An antibody Fv against chitin oligosaccharide deacetylase

The starting design is an antibody Fv whose two chains sit against a surface of chitin oligosaccharide deacetylase made mostly of loops. All structures and binding effects here are computed predictions, not experimental findings.

Target: MYICQDRLMRKYVNEMDVDDAMALRMIYYYPEWESGKAYTAENDCQVGYKVVRGGKLWKLRQEHTSQDDWAPGSTGTESLWEEICEQHDGTKYDAIPYNGNMALENGKYYTQDGVLYLCNRDTGNPVYHPLSALVGLYVEVVE

Starting design: VH: EVQLVQSGAEVKKPGASVKVSCKASGFDVDDSDSHWVRQRPGQGLEWIGWILIDSGFTMFDPKFQGKARITVDASISTAYLELSRLRSDDTAVYYCSRKSLEYWGQGTLVTVSS VL: AVVMTQTPLSLPVTLGQPASISCKSSQSLEDGFGENALNWFQQRPGQSPKRLIYLASKRSSGVPDRFSGSGSGTDFTLKISRVEAEDLGVYYCWQRGSDSSTFGQGTKLEIK

Computed backbone of the complex, before any changes:
């Protein structure tokens, strides 16, 4: 009966009142983005309707009929779709992934290349170096 | 067949306003965007802005913010461009376009002269 | 604002020969999924523009296969494999941006 459960979940997932964290955990059930589809309330796609594109989850911001060149995440589609992103609070068990170009905050944990770091001094401005190069300056390795 | 038919040429004095219409035929309900583009004499193309027909959402190039207004009457498949406080350098052909600039109207000459 | 620069601005060609037009953007147009929101347009003398290419490389419906688009990031090219007399006119690139959309200044294709 797993096929029936999956079909029911996919049919109703966009009618469920879930927060972003739960929606991300349920990403497998949300429909793929479709070119030519009317994302409108008349077609049961109200503002807040969720689709998958590129392995990411997107929520409808403006009603429209989609086109080939309007896939969520494409430049200029920011007014149509908002990405639902993972939120990280910077605790030891929910560390912030570091990919450069971000300011580090004292007391928060960061991960890079499978290594956990604790920031012990605010950078104030975005930094770009690998965290391994900032050890002793702004971060310490956590074992 | 998809066709966009624009209103006729306009002659205006500086400071006046103009409203250009663009009637679409042959489109289905999937067409949700309408654009306006101008071409001044001897010049290239300039994007003015667009409207999402389904929601009424608009966006404009900064040069036209506060000068251009784009509206749509979906019941007659017609989009409108209104330009205010016309100057002589607003003399141009104004094109409407639909579906990510795939379909184009014939253009409307707006002449602004004293 | 993204600036689109076309080269050359005027391109004299011989019928039956290939032609190539360059368009460069001041910022990368590539999104996080490898797509580039860049289009090419043809404007024949006295006519409205016609879309040839969208998403850098996809031909619009009814466009002959002698037209092709390529490139990514900041560098884009429109190619005509064999120029025909009906190809006379001005060619524009156009980028869809987050705040606005902009055309290149145009390339005039002239026979001979």
């Amino acid at each position: 009966m797993y096929i029936c459960q999956d079909r029911l979940m996919r049919k109703y997932v966009n009618e469920m009142d879930v927060d972003d964290a739960m929606a991300l955990r349920m990403i497998y059930y949300y429909p793929e983005w479709e070119s030519g589809k009317a994302y409108t309330a008349e077609n049961d796609c109200q503002v807040g309707y969720k689709v998958v594109r590129g392995g990411k989850l997107w929520k409808l911001r403006q009603e429209h009929t989609s086109q080939d060149d309007w896939a969520p995440g494409s430049t200029g589609t920011e007014s149509l779709w908002e990405e639902i992103c993972e939120q990280h609070d910077g605790t030891k068990y929910d560390a912030i992934p570091y990919n450069g170009n971000m300011a580090l905050e004292n007391g928060k944990y960061y991960t890079q290349d499978g290594v956990l770091y604790l920031c012990n001094r605010d950078t104030g401005n975005p930094v770009y170096h690998p965290l391994s190069a900032l050890v002793g300056l702004y971060v310490e390795v956590v074992e | 067949e998809v066709q966009l038919v624009q209103s006729g040429a306009e002659v205006k004095k500086p400071g006046a306003s103009v409203k250009v219409s663009c009637k679409a035929s042959g489109f289905d309900v999937d067409d949700s965007d309408s654009h306006w583009v101008r071409q001044r004499p001897g010049q290239g193309l300039e994007w003015i802005g667009w409207i999402l027909i389904d929601s009424g959402f608009t966006m404009f190039d900064p040069k036209f913010q506060g000068k251009a207004r784009i509206t749509v009457d979906a019941s007659i498949s017609t989009a409108y461009l209104e330009l205010s406080r016309l100057r002589s350098d607003d003399t141009a052909v104004y094109y409407c376009s639909r579906k990510s600039l795939e379909y184009w109207g014939q253009g409307t000459l707006v002449t602004v002269s004293s | 604002a993204v600036v689109m620069t076309q080269t050359p601005l005027s391109l004299p060609v011989t019928l039956g020969q290939p032609a190539s037009i360059s368009c460069k953007s001041s910022q990368s147009l590539e999104d996080g999924f490898g797509e580039n929101a860049l289009n090419w347009f043809q404007q024949r003398p006295g006519q409205s523009p016609k879309r040839l290419i969208y998403l850098a490389s996809k031909r619009s419906s009814g466009v002959p296969d002698r037209f092709s688009g390529s490139g990514s990031g900041t560098d884009f090219t429109l190619k005509i494999s064999r120029v025909e007399a009906e190809d006379l006119g001005v060619y524009y690139c156009w980028q869809r941006g987050s705040d606005s959309s902009t055309f290149g200044q145009g390339t005039k294709l002239e026979i001979k």

Residues are numbered sequentially along each chain. The heavy-chain loops mainly cover target Gln62 to Trp70, with heavy-chain Asp33, Trp50 and Leu52 gathered around that tryptophan. The light-chain loops meet target Arg53, Asp69 and the stretch from Gly73 to Glu78. Each mutant is made from, and compared with, the baseline: the best design so far.

Problem: Does light-chain Arg96→His/Ser98→Asn weaken or strengthen the association with the target?

Solution: It is predicted to weaken it greatly. In the baseline, light-chain Arg96 forms a salt bridge with target Asp69 and hydrogen-bonds to the backbone of Asp69 and Thr75, while light-chain Ser98 bonds to target Glu78. The mutant cannot be placed reliably. A shorter, mostly neutral histidine probably cannot replace arginine's network, though either substitution could be responsible.

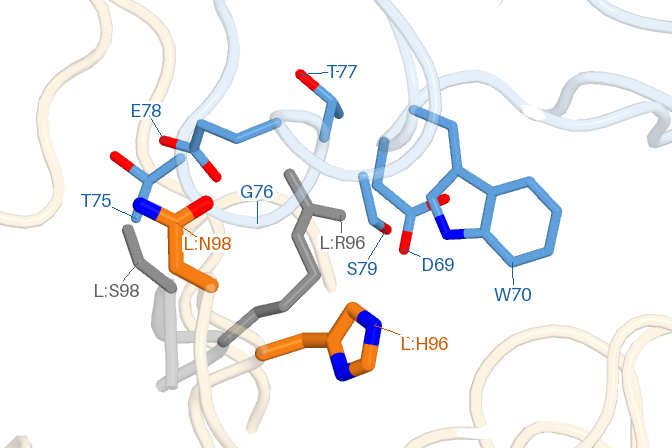
Light-chain Arg96→His/Ser98→Asn near target Asp69, Thr75 and Glu78, with old side chains gray, new ones orange and target residues blue. Only one of the repeated predictions is pictured each time, with dashes for its possible hydrogen bonds; only those that persist from model to model count as bonds in the text.

Problem: Would heavy-chain Asp30→Glu with light-chain Asp31→Lys hurt binding?

Solution: No, little effect is predicted, and the baseline stays. Light-chain Lys31 extends a contact with target Ser74 to Gly73 and Thr75 and forms a salt bridge with Glu78. Meanwhile, heavy-chain residues 30 and 32 lose their hold on target Thr65, so gains and losses may cancel.

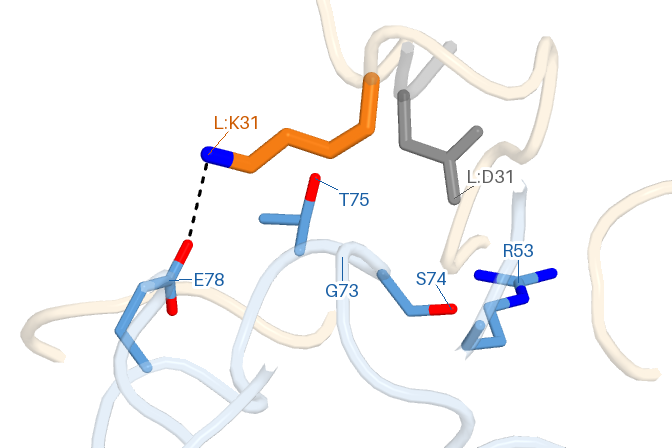
Light-chain Asp31→Lys with target Arg53, Ser74 and Glu78.

Problem: Does the heavy-chain Asp30→Ser mutant bind more tightly or more loosely than the baseline?

Solution: Neither; it is expected to bind about as well and is not kept. Aspartate rests against target Thr65, whereas serine only grazes it, suggesting that this contact contributes little.

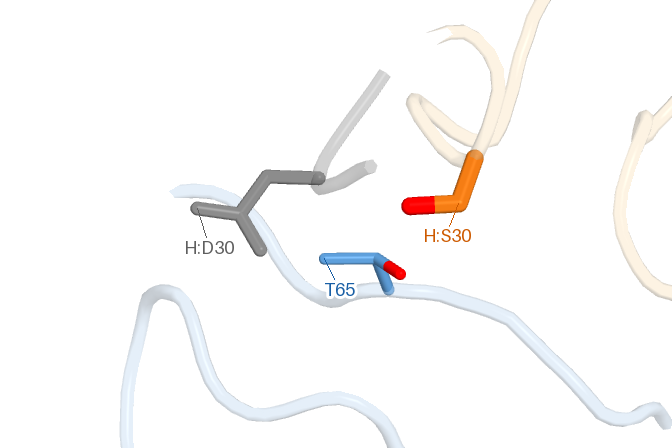
Heavy-chain Asp30→Ser beside target Thr65, with the old binder laid onto the new pose.

Problem: How does binding shift, if at all, with heavy-chain Ser100→His and light-chain Glu35→Phe?

Solution: Predicted binding shifts sharply downward. Heavy-chain Ser100 hydrogen-bonds to target Gln67, Asp69 and Trp70, and light-chain Glu35 pairs with target Arg53. No dependable structure emerges for the mutant. Histidine may crowd the serine's site, and phenylalanine cannot form a salt bridge, but their effects cannot be separated.

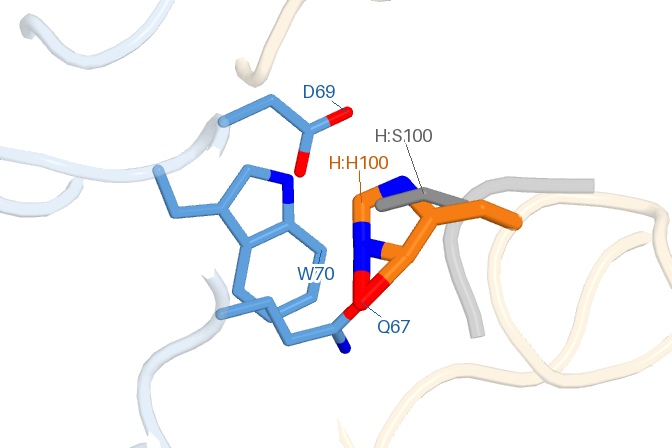
Heavy-chain Ser100→His among target Gln67, Asp69 and Trp70.

Problem: Does heavy-chain Ser32→Arg/Asp54→Tyr/Ser100→Thr with light-chain Ser98→Ile weaken or strengthen the association?

Solution: It weakens the modelled association severely. All four original residues make hydrogen bonds: heavy-chain Ser32 and Asp54 to target Thr65, heavy-chain Ser100 around target Gln67, and light-chain Ser98 to target Glu78. Bulkier replacements plausibly disrupt this close polar fit, although the mutant's placement is uncertain and no single substitution can be blamed.

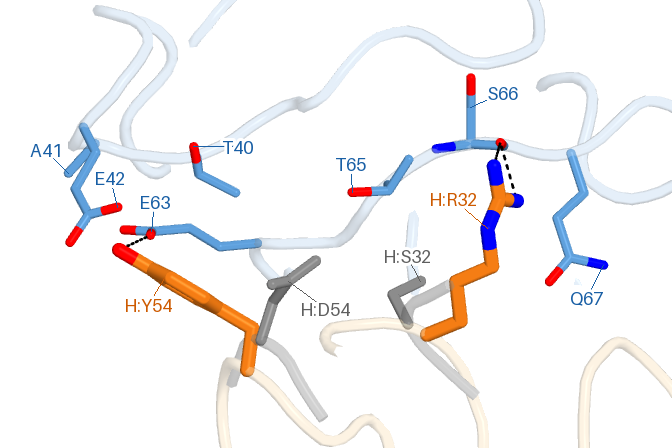
Heavy-chain Ser32→Arg/Asp54→Tyr near target Thr40, Glu63, Thr65 and Gln67.

Problem: Would heavy-chain Phe57→Leu hurt how the binder sticks to the target?

Solution: Yes, it is predicted to hurt. The phenylalanine ring lies against target Gln62 and Ser79; leucine leaves Gln62 and only brushes Ser79. Other heavy-chain contacts with target His64, Thr65 and Gln67 also disappear, so a contact with Gln62 may help seat the neighboring loops.

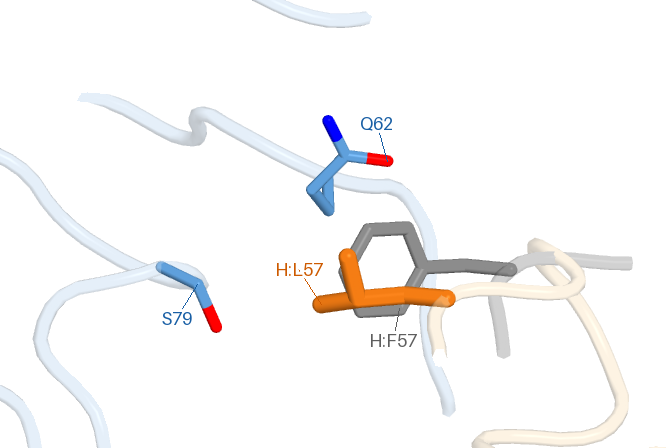
Heavy-chain Phe57→Leu beside target Gln62 and Ser79.

Problem: With heavy-chain Ser100→Arg and light-chain Asp31→Ser, is binding tighter or looser?

Solution: Much looser, by prediction. Light-chain Asp31 touches target Ser74 in the baseline, and heavy-chain Ser100 sits among target Gln67, Asp69 and Trp70. The mutant finds no convincing bound arrangement. Arginine may be too large for the serine's site despite the nearby negative charge, though this pair does not isolate it.

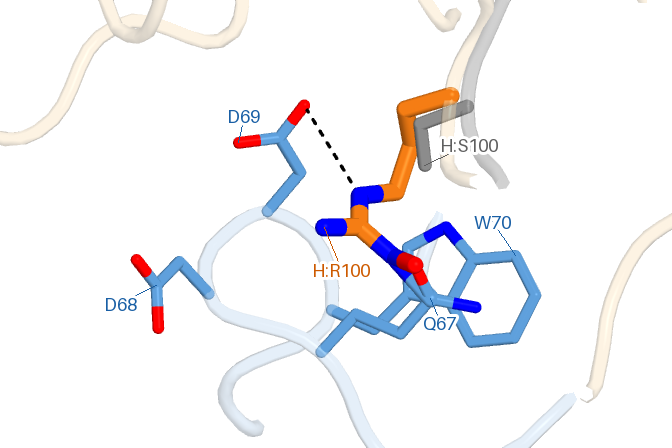
Heavy-chain Ser100→Arg with target Gln67, Asp68, Asp69 and Trp70.

Problem: How does binding shift, if at all, with light-chain Leu29→Arg?

Solution: Computed binding shifts upward, and this mutant becomes the baseline. Leucine scarcely reaches target Thr75, whereas arginine hydrogen-bonds to it through its own backbone. The benefit may therefore come from loop positioning more than charge. It comes despite heavy-chain Asp33 losing its bond to target Gln67.

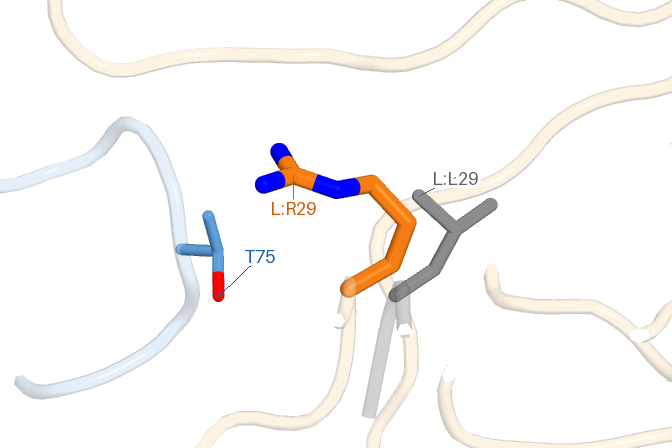
Light-chain Leu29→Arg beside target Thr75.

Problem: Does heavy-chain Ser32→Tyr/Asp33→Glu with light-chain Asp31→Ser/Leu55→Met weaken or strengthen the association?

Solution: It is predicted to strengthen it, and all four substitutions are carried forward. Heavy-chain Glu33 restores the hydrogen bond to target Gln67, perhaps through its longer reach, and stays against Trp70. Heavy-chain Tyr32 still touches target Thr65 but gives up serine's bond to that backbone and its His64 contact. In exchange, heavy-chain Asp31 gains a backbone bond to target Thr65, and heavy-chain Leu52 reaches target His64.

Light-chain Ser31 stays on target Ser74, trading the salt bridge that aspartate makes with Arg53 in the preceding baseline for a backbone bond to Thr75. Light-chain Met55 rests on target Asp69, as leucine does. The credit belongs to the set.

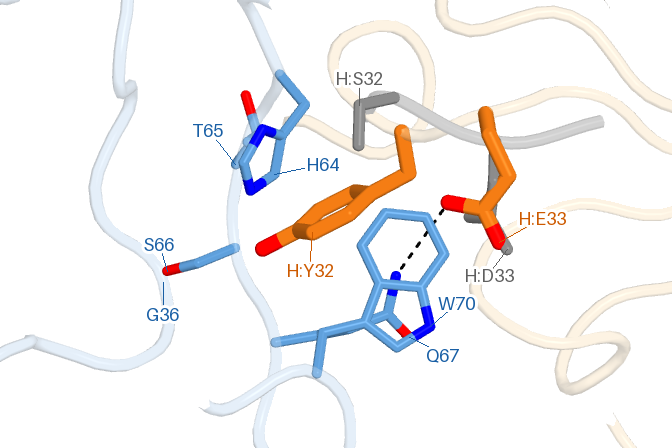
Heavy-chain Ser32→Tyr/Asp33→Glu near target His64, Thr65, Gln67 and Trp70.

Problem: Would heavy-chain Glu33→Val hurt binding?

Solution: Yes, it is expected to hurt badly. Glutamate bonds to target Gln67 and lies against Trp70, while the valine mutant has no trustworthy placement. A short, branched, nonpolar side chain probably suits this polar site less than either aspartate or glutamate.

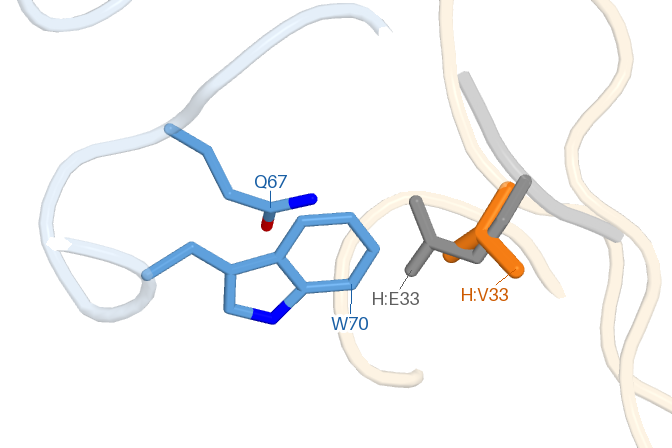
Heavy-chain Glu33→Val laid onto the earlier design's pose, with target Gln67 and Trp70.

Problem: Does the mutant carrying heavy-chain Phe57→Asn and light-chain Arg96→Tyr bind more tightly or more loosely?

Solution: Far more loosely, as modelled. Light-chain Tyr96 hydrogen-bonds to target Asp69 but lacks arginine's salt bridge, its bond to the Thr75 backbone and its contacts with Trp70 and Gly76. Heavy-chain Asn57 swaps ring packing for a hydrogen bond to target Gln62. Heavy-chain Ser55 moves its bond from target Glu63 to Gln62, and heavy-chain Leu52 leaves target His64 and Leu80. Losing arginine's span across the target loop is a plausible cause, though it is not tested alone.

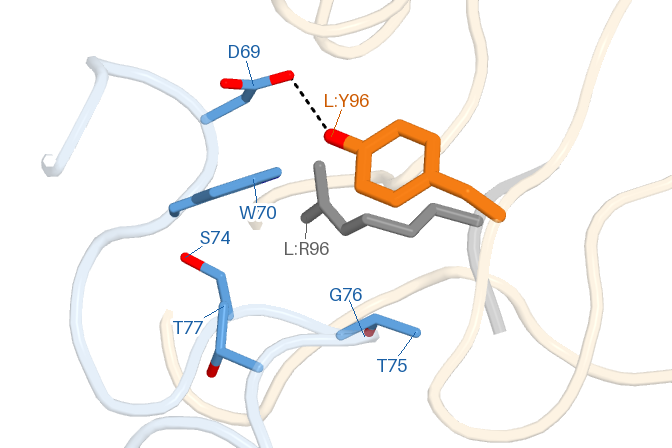
Light-chain Arg96→Tyr with target Asp69, Trp70, Thr75 and Gly76.

Problem: How does binding shift, if at all, with heavy-chain Ser55→Lys?

Solution: The prediction shifts steeply downward. Serine nestles against target Glu63 and bonds to its backbone. Lysine might seem a natural partner for glutamate, but no reliable complex results, suggesting that a compact fit matters more here than opposite charge.

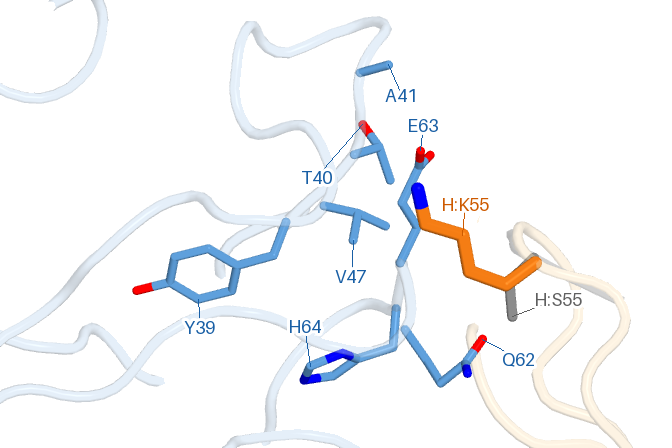
Heavy-chain Ser55→Lys laid onto the earlier design's pose, near target Gln62, Glu63 and His64.

Problem: Does heavy-chain Ser100→Tyr weaken or strengthen the association?

Solution: It greatly weakens the predicted association. Serine bonds to target Gln67 and Trp70 in this baseline, and the mutant cannot be positioned with confidence. This lone substitution supports the inference that the site has little spare room, consistent with the mutants containing histidine, threonine or arginine there.

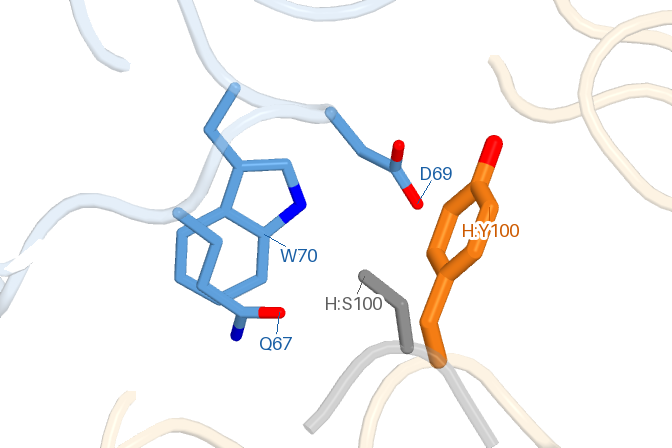
Heavy-chain Ser100→Tyr among target Gln67, Asp69 and Trp70.

Problem: Would heavy-chain Phe57→Asn with light-chain Tyr54→His hurt binding?

Solution: No, it is predicted to help, and both are kept. Light-chain Tyr54, a framework residue, only skims target Asp68 and Asp69, whereas histidine settles against Asp69 and hydrogen-bonds to it. Heavy-chain Asn57 again replaces packing on target Gln62 and Ser79 with a bond to Gln62. Light-chain Arg96 loses its salt bridge, and heavy-chain Leu52 its contact with target Leu80. Neither substitution is isolated, but asparagine appears acceptable, which points to light-chain Arg96→Tyr as the likelier liability in the earlier pairing.

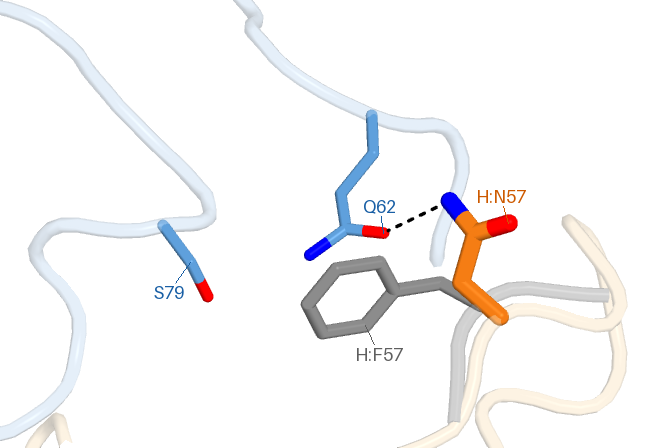
Heavy-chain Phe57→Asn beside target Gln62 and Ser79.

This mutant is the best overall and is predicted to bind far better than the start. It carries heavy-chain Ser32→Tyr/Asp33→Glu/Phe57→Asn and light-chain Leu29→Arg/Asp31→Ser/Tyr54→His/Leu55→Met.

Final design: VH: EVQLVQSGAEVKKPGASVKVSCKASGFDVDDYESHWVRQRPGQGLEWIGWILIDSGNTMFDPKFQGKARITVDASISTAYLELSRLRSDDTAVYYCSRKSLEYWGQGTLVTVSS VL: AVVMTQTPLSLPVTLGQPASISCKSSQSRESGFGENALNWFQQRPGQSPKRLIHMASKRSSGVPDRFSGSGSGTDFTLKISRVEAEDLGVYYCWQRGSDSSTFGQGTKLEIK

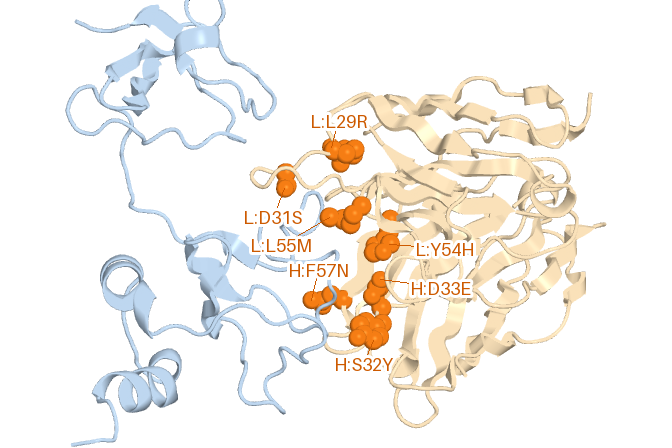
The final complex, with the target pale blue, the binder pale orange and side chains that differ from the start as orange spheres.

The predictions favor close hydrogen bonding to the target's loops. On the heavy-chain side, that means a small Ser100 and an acidic residue 33 facing target Gln67, Trp50 and Leu52 against target Trp70, and compact polar Asp54, Ser55 and Asn57 along target Gln62 to Thr65. On the light-chain side, they favor Arg96 spanning the backbone of target Asp69 and Thr75, a hydrogen-bonding His54 near target Asp69, and backbone bonds from residues 29 and 31 to target Thr75. Light-chain Phe33 and Glu35 at target Arg53, and light-chain Ser98 at target Glu78, persist but are not tested individually.

Heavy-chain position 30 appears tolerant. The predictions discourage bulk at heavy-chain 55 and 100, valine at heavy-chain 33, leucine at heavy-chain 57 and, less certainly, a ring in place of light-chain Arg96.